Side-chain swaps in a nanobody against PqqD

The starting design is a 125-residue nanobody set against bacterial coenzyme PQQ synthesis protein D (PqqD). Every structure and outcome here is a computer prediction of the interface, with nothing measured at the bench.

Target sequence: MKNKTKTRKLSANYMDIVFIKNADIQWRVKENGIVEVDMVNKGFFNSIAQKFFHRPRVSHIALDKYGTTLWLALDGTATVNDVLEKMKEAFPEEQDKMLNRVVQFLTTLESWKFISR

Starting nanobody: QVQLVESGGGSVQAGGSLRLSCAASGQTSSIYQMGWFRQAPGKEREGVAALLTSGFMTYYADSVKGRFTVSLDNAKNTVYLQMNSLKPEDTALYYCAAAIRRLPITIPPGEYDYWGQGTQVTVSA

Here is the predicted structure of the unmutated complex.
Amino acid sequence: MKNKTKTRKLSANYMDIVFIKNADIQWRVKENGIVEVDMVNKGFFNSIAQKFFHRPRVSHIALDKYGTTLWLALDGTATVNDVLEKMKEAFPEEQDKMLNRVVQFLTTLESWKFISR
Amino acid sequence: QVQLVESGGGSVQAGGSLRLSCAASGQTSSIYQMGWFRQAPGKEREGVAALLTSGFMTYYADSVKGRFTVSLDNAKNTVYLQMNSLKPEDTALYYCAAAIRRLPITIPPGEYDYWGQGTQVTVSA
């Protein structure tokens, strides 16, 4: 299933944006080389019972090899274009559609406030 | 509008396998993520697995990691849940859900936009 039916519209300068990881986001590189990110589910406690049995949940979300490579490419100086080129280098047999995939994931991370511009 | 139809539920012995399917129809290109949820009698509905339709990230509840695999077939607009090494505690009504908003992959069931009617999975000892 594809996300949205309309052609994604990019600003004239989107490829030049430098996204910064939010310093409050906890993450680590696991022994197998995969990045694990902590996602805090603060908005989910709507009952007293949930508060008594569960503190705010922290989910440990594993990125796949593509997500790991992208996340690690965000070094505070890399532009979207730099990230795309690193992804193409890392996955040369998957270069078709890589731009769309990278943009989709960056958009998701930004909407979750994992990164900001 | 999006419609979701689950199938593939049934009864199996502990240690067995089942594959659930969730066929999506309607405005499926607007779906951002898909999730599988389950609810046993007397318990709250809980998340089992989820994926972004764009890829990069999947989520599994700790209770199913290593046993269940979620996947997507874009050509068929169908998400799958392969369930291996089934245990009696996996017995539940399993639901497919879809979101057309950019939600955290672990968001609770109340935030998903569309739901299937569910398919029963029963695992006997």

Residues are numbered sequentially along each chain, without an antibody scheme. The binder's CDR2 lies across target helices and a strand: Phe56 nestles among the target's Tyr66, Gly67, Met87, Arg101 and Phe105, while Met57 covers its Ile61, Leu63, Phe105 and Trp112. CDR3 reaches target Met39, Asn41, Phe44 and Trp112, and CDR1 meets target Thr108. Each step alters the parent sequence, the best binder so far.

Step 1. Problem: Binder Tyr59 in CDR2 rests on target Ile61, while Met34 and Thr53 make no lasting contact. What does M34W/T53W/Y59M do? Solution: It is predicted to weaken binding, and no reliable pose emerges. Two bulky tryptophans may crowd the loops, but the three effects cannot be separated.

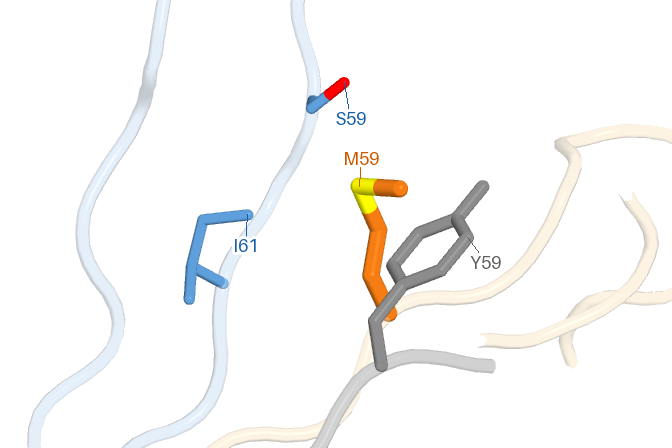
Y59M beside target Ser59 and Ile61, with the old side chain gray, the new one orange and target residues blue. These views use one predicted model apiece and draw its polar contacts as dashes; the text counts only contacts that most of the models share.

Step 2. Problem: Binder Gln33 grazes target Trp112, and Leu52 lies against that ring and Phe105. How does Q33S/L52T fare? Solution: Predicted binding weakens, with the binder's placement uncertain. Two shorter, polar side chains may cover these aromatics poorly.

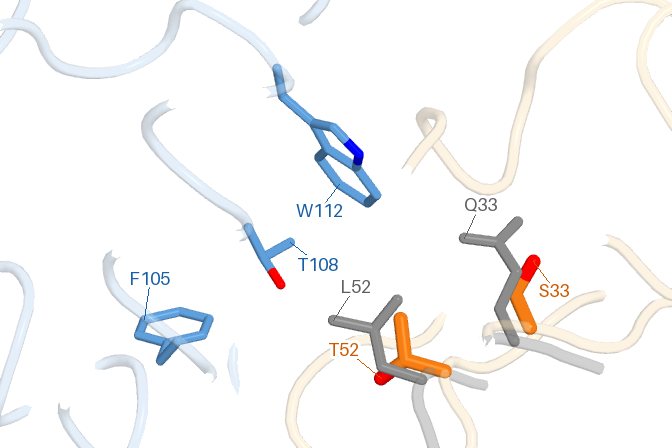
Q33S/L52T with target Phe105, Thr108 and Trp112.

Step 3. Problem: Binder Tyr32 in CDR1 touches and hydrogen-bonds to target Thr108, and Tyr59 meets target Ile61. What follows from Y32K/Y59S? Solution: The pair is predicted to weaken binding and gives no dependable pose. Losing either ring could be responsible.

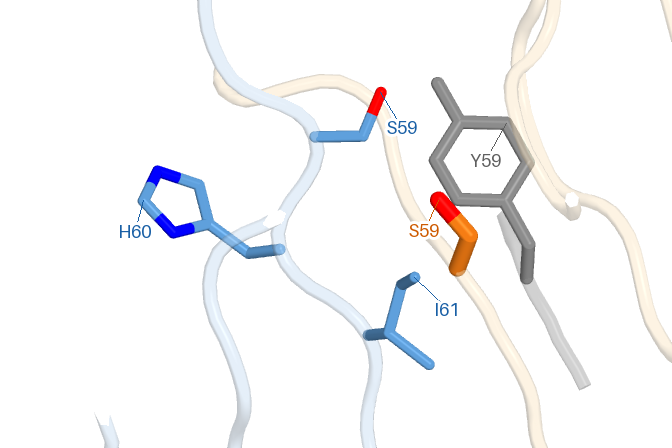
Y59S near target Ser59, His60 and Ile61.

Step 4. Problem: Binder Phe56 occupies the pocket between target helices, its backbone hydrogen-bonded to that of target Asp64. What does F56W change? Solution: It is predicted to strengthen binding and joins the parent sequence. Trp56 keeps those contacts and adds packing on target Asp64, Met98 and Val102, so the larger ring probably fills the pocket better. Binder Thr58 also pairs backbones with target Ala62, although Leu52, Ser54 and Arg102 each give up a contact.

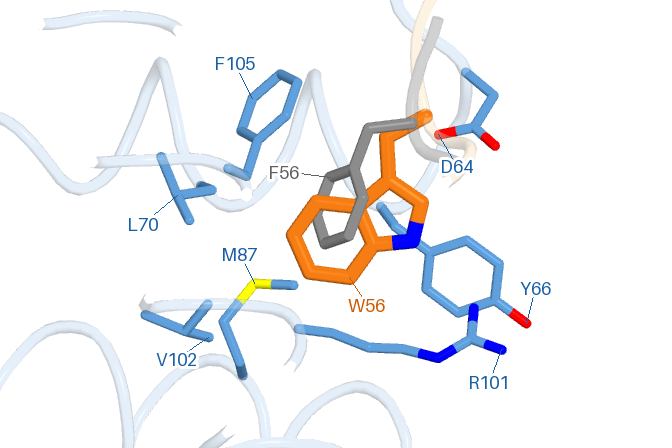
F56W among target Asp64, Tyr66, Met87, Val102 and Phe105.

Step 5. Problem: In CDR3, Ile105 sits against target Met39, Ile61 and Trp112, while Pro108 now has no stable partner. What comes of I105Y/P108F? Solution: Binding is predicted to weaken, and the pose moves. Phe108 reaches target Asn41, but Tyr105 only brushes Met39, and binder Thr106 leaves target Met39 and Ser59. A ring may fit poorly where the compact isoleucine sits.

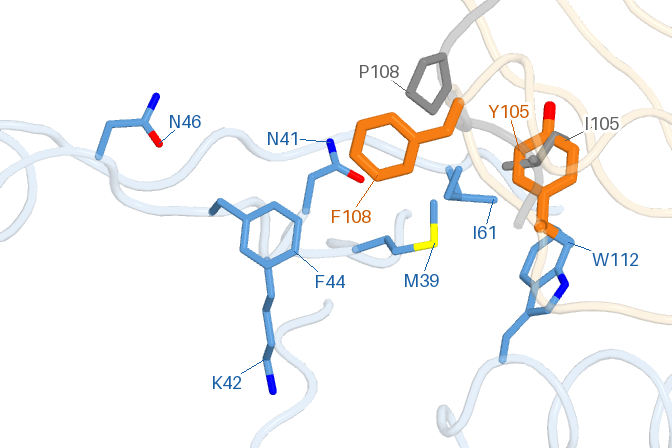
I105Y/P108F with target Met39, Asn41, Ile61 and Trp112.

Step 6. Problem: Binder Ser30 has no regular contact, and Leu52 leans on target Trp112. What is the effect of S30Y/L52F? Solution: It is predicted to weaken binding greatly, leaving no trustworthy pose. Crowding beside the tryptophan is plausible, though Tyr30 may contribute.

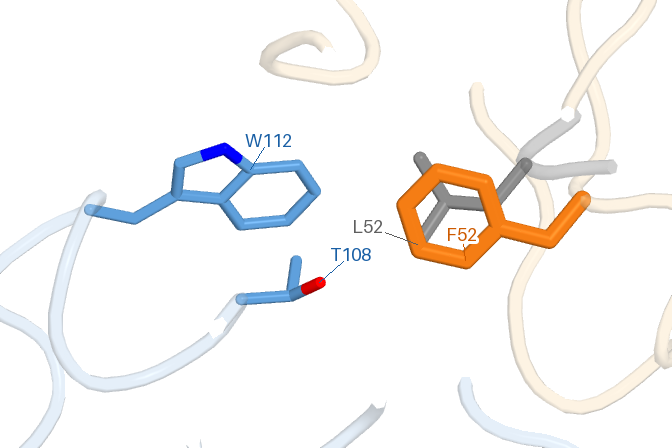
L52F beside target Thr108 and Trp112.

Step 7. Problem: Binder Tyr32 currently holds no lasting contact, and Pro104 in CDR3 touches target Met39. How does Y32V/P104M compare? Solution: Predicted binding is much weaker and the pose is unresolved. Proline's rigid ring may shape CDR3, but the valine could also matter.

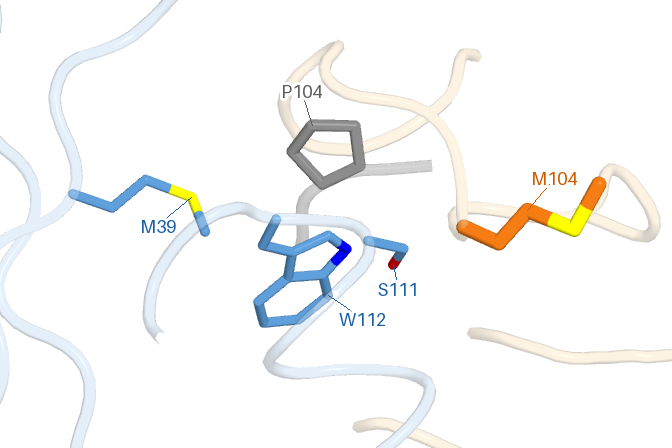
P104M overlaid on the parent's pose, with target Met39, Ser111 and Trp112.

Step 8. Problem: Binder Pro108 makes no persistent contact. What does P108R do alone? Solution: It is predicted to weaken binding. Arg108 finds no partner and the pose shifts: binder Tyr59 gains target His60, but Ile105 and Thr106 both lose target Met39. Removing the proline may loosen CDR3.

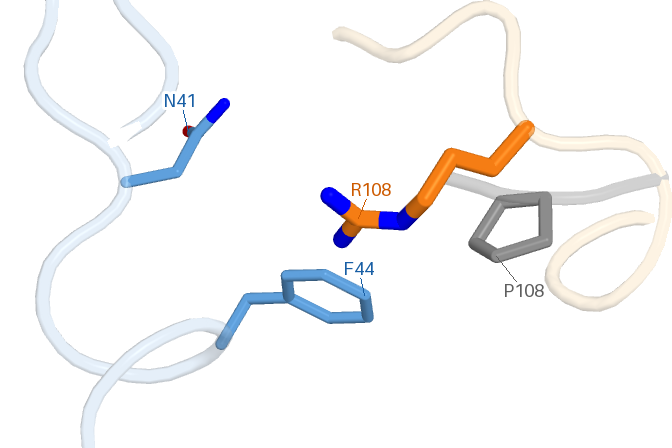
P108R near target Asn41 and Phe44, with the parent binder overlaid on the variant's pose.

Step 9. Problem: Binder Leu52 covers part of target Trp112. What happens with L52G? Solution: A large loss of binding is predicted, with no convincing pose. This lone swap suggests that the side chain matters, since glycine leaves the ring uncovered and makes the backbone more flexible.

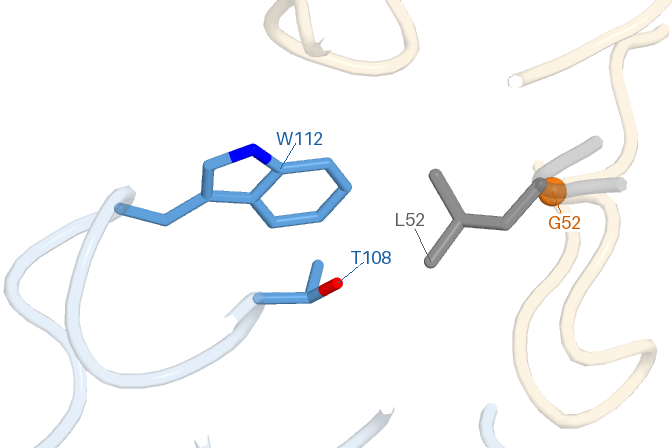
L52G beside target Thr108 and Trp112.

Step 10. Problem: Binder Thr28 and Thr53 touch target Met1, and Leu52 touches target Trp112. Where does T28A/L52E/T53V lead? Solution: The trio is predicted to weaken binding. Ala28 nearly loses Met1, Val53 adds target Gln104, and Glu52 lies against target Phe105 and Trp112. Burying a charge against these rings is probably costly, though no swap is isolated.

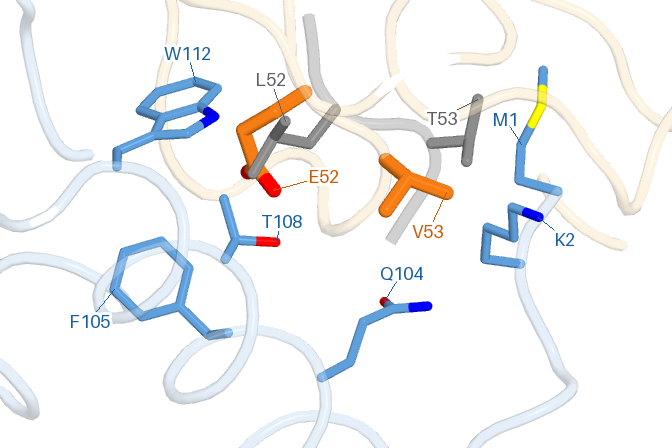
L52E/T53V with target Met1, Gln104, Phe105 and Trp112.

Step 11. Problem: Binder Ser30 has no settled partner, and Gly55 in CDR2 skims target Phe105. What does S30T/G55L bring? Solution: Binding is predicted to weaken sharply, and the binder cannot be placed reliably. The turn before Trp56 may need glycine's small size or flexibility, though Thr30 arrives too.

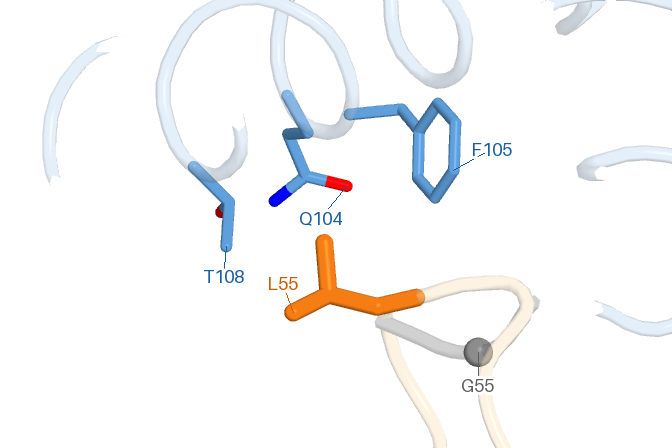
G55L near target Gln104, Phe105 and Thr108.

Step 12. Problem: Binder Ser54 grazes target Asn3, Arg101 and Gln104, Leu103 grazes target Trp112, and Thr106 rests on target Met39 and Ser59. How does S54L/L103M/T106H fare? Solution: Together they are predicted to strengthen binding, and all three are kept. Leu54 lies along target Arg101, Gln104 and Phe105, with a backbone hydrogen bond to Arg101. Met103 forms a backbone hydrogen bond to Trp112, and His106 meets Met39 and Asn41. Broader coverage of the helix may help, but the credit cannot be divided.

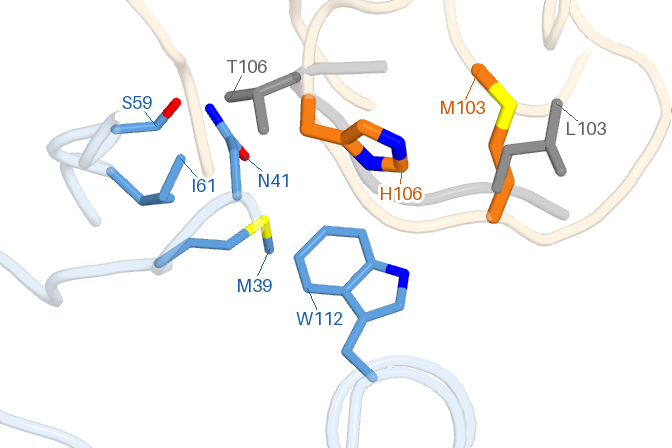
L103M/T106H with target Met39, Asn41, Ser59 and Trp112.

Step 13. Problem: Binder Met57 spans target Ile61, Leu63, Phe105 and Trp112, while Pro104 touches target Met39 and Trp112. What results from M57L/P104L? Solution: The pair is predicted to weaken binding severely and yields no clear pose. Both replacements are hydrophobic, so shape or loop stiffness is the likelier cause.

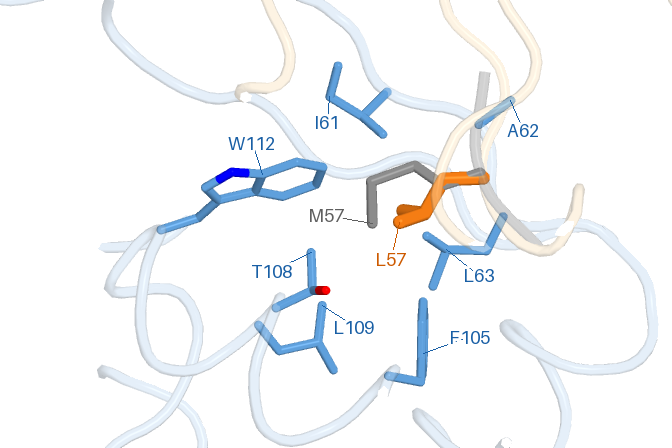
M57L among target Ile61, Leu63, Phe105 and Trp112.

Step 14. Problem: Binder Met57 still occupies that hydrophobic patch. What does M57T do alone? Solution: Predicted binding falls steeply, and the pose is in doubt. Short, branched and polar, threonine probably cannot follow the surface as flexible methionine does.

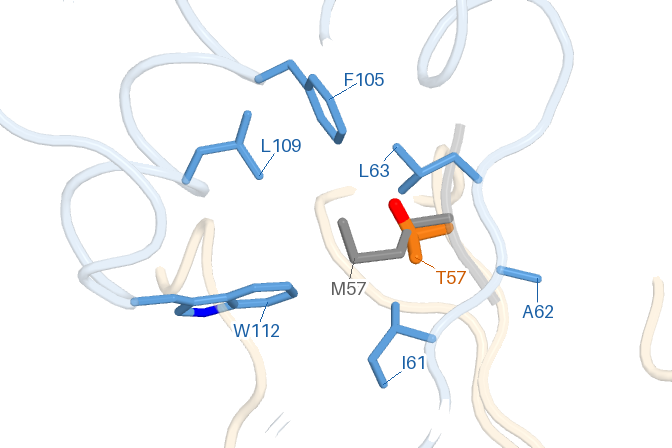
M57T overlaid on the parent's pose, with target Ile61, Leu63, Phe105 and Trp112.

Step 15. Problem: Binder Leu54 lies along the helix bearing target Phe105, Trp56 fills the pocket, and the binder's own Arg101 has no stable contact. What about L54P/W56F/R101G? Solution: Much weaker binding is predicted, without a credible pose. The smaller ring reverses step 4, but phenylalanine supports a pose in the starting design, so backbone changes from proline or glycine may add to the loss.

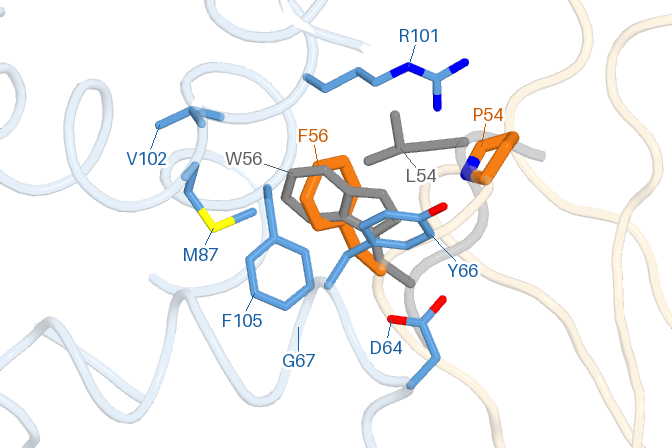
L54P/W56F with target Asp64, Tyr66, Arg101 and Phe105.

Step 16. Problem: Binder Tyr59 rests on target Ser59 and Ile61, and Pro108 remains unpartnered. What does Y59Q/P108R do? Solution: It is predicted to strengthen binding, and both swaps enter the parent sequence. Gln59 hydrogen-bonds to target Ser59 and binder Tyr32 gains target Trp112, while Leu54 loses some packing. Arg108 sits near target Arg57, an unfavorable pairing of like charges. Given step 8, glutamine is the likelier contributor, although the parent has changed since then.

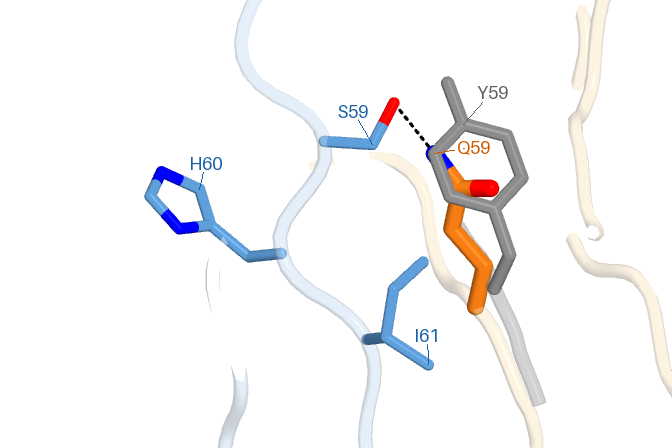
Y59Q near target Ser59, His60 and Ile61.

Step 17. Problem: Binder Tyr32 now leans on target Trp112. How does Y32T compare? Solution: It is predicted to weaken binding, so the tyrosine stays. Thr32 makes no lasting contact, presumably because it is too short to reach the ring.

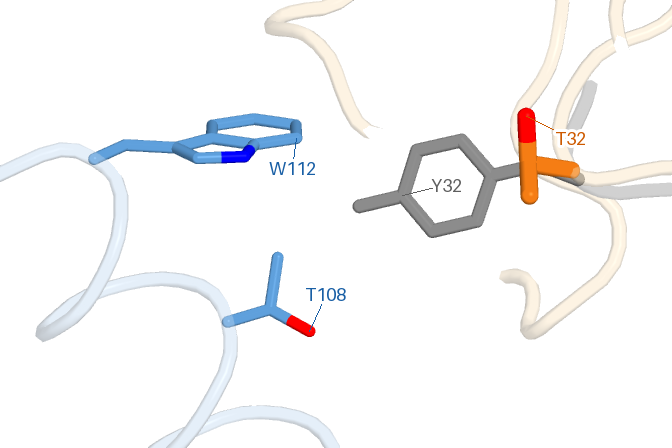
Y32T beside target Thr108 and Trp112.

The best design comes from step 16 and carries S54L/F56W/Y59Q/L103M/T106H/P108R. It is predicted to bind far more strongly than the start, with moderate confidence in its interface.

Final nanobody: QVQLVESGGGSVQAGGSLRLSCAASGQTSSIYQMGWFRQAPGKEREGVAALLTLGWMTQYADSVKGRFTVSLDNAKNTVYLQMNSLKPEDTALYYCAAAIRRMPIHIRPGEYDYWGQGTQVTVSA

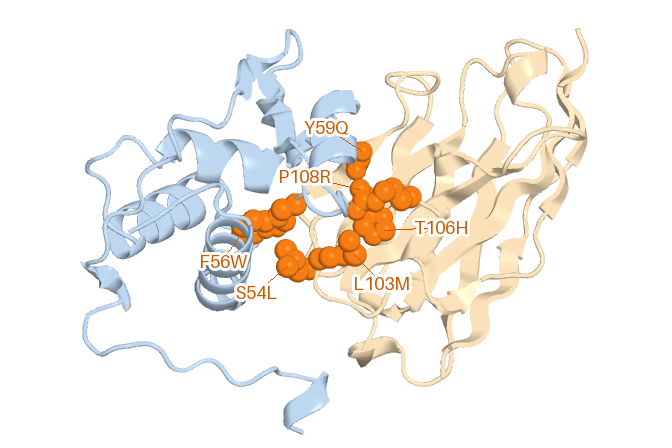
The final complex, with the target pale blue, the binder pale orange and side chains that differ from the start as orange spheres.

The predictions favor an interface carried by CDR2. Binder position 56 suits tryptophan in the pocket lined by target Tyr66, Met87, Met98, Val102 and Phe105. Position 57 suits long, flexible methionine across target Ile61, Leu63, Phe105 and Trp112. The backbones of binder residues 56 and 58 pair with target Asp64 and Ala62.

Around target Trp112, the models favor hydrophobic cover from binder Leu52, Tyr32, Pro104 and Ile105. At the edges, binder Leu54 meets target Phe105, Gln59 hydrogen-bonds to target Ser59, and framework Lys65 forms a salt bridge with target Glu36, though none is tested alone.

The predictions most clearly disfavor shrinking the side chain at binder position 32, 52 or 57. Grouped swaps also caution against a ring or charge at 52, a ring at 105, and replacing Gly55 or Pro104. Binder Arg108 is retained, but its closeness to target Arg57 makes it a doubtful feature to copy.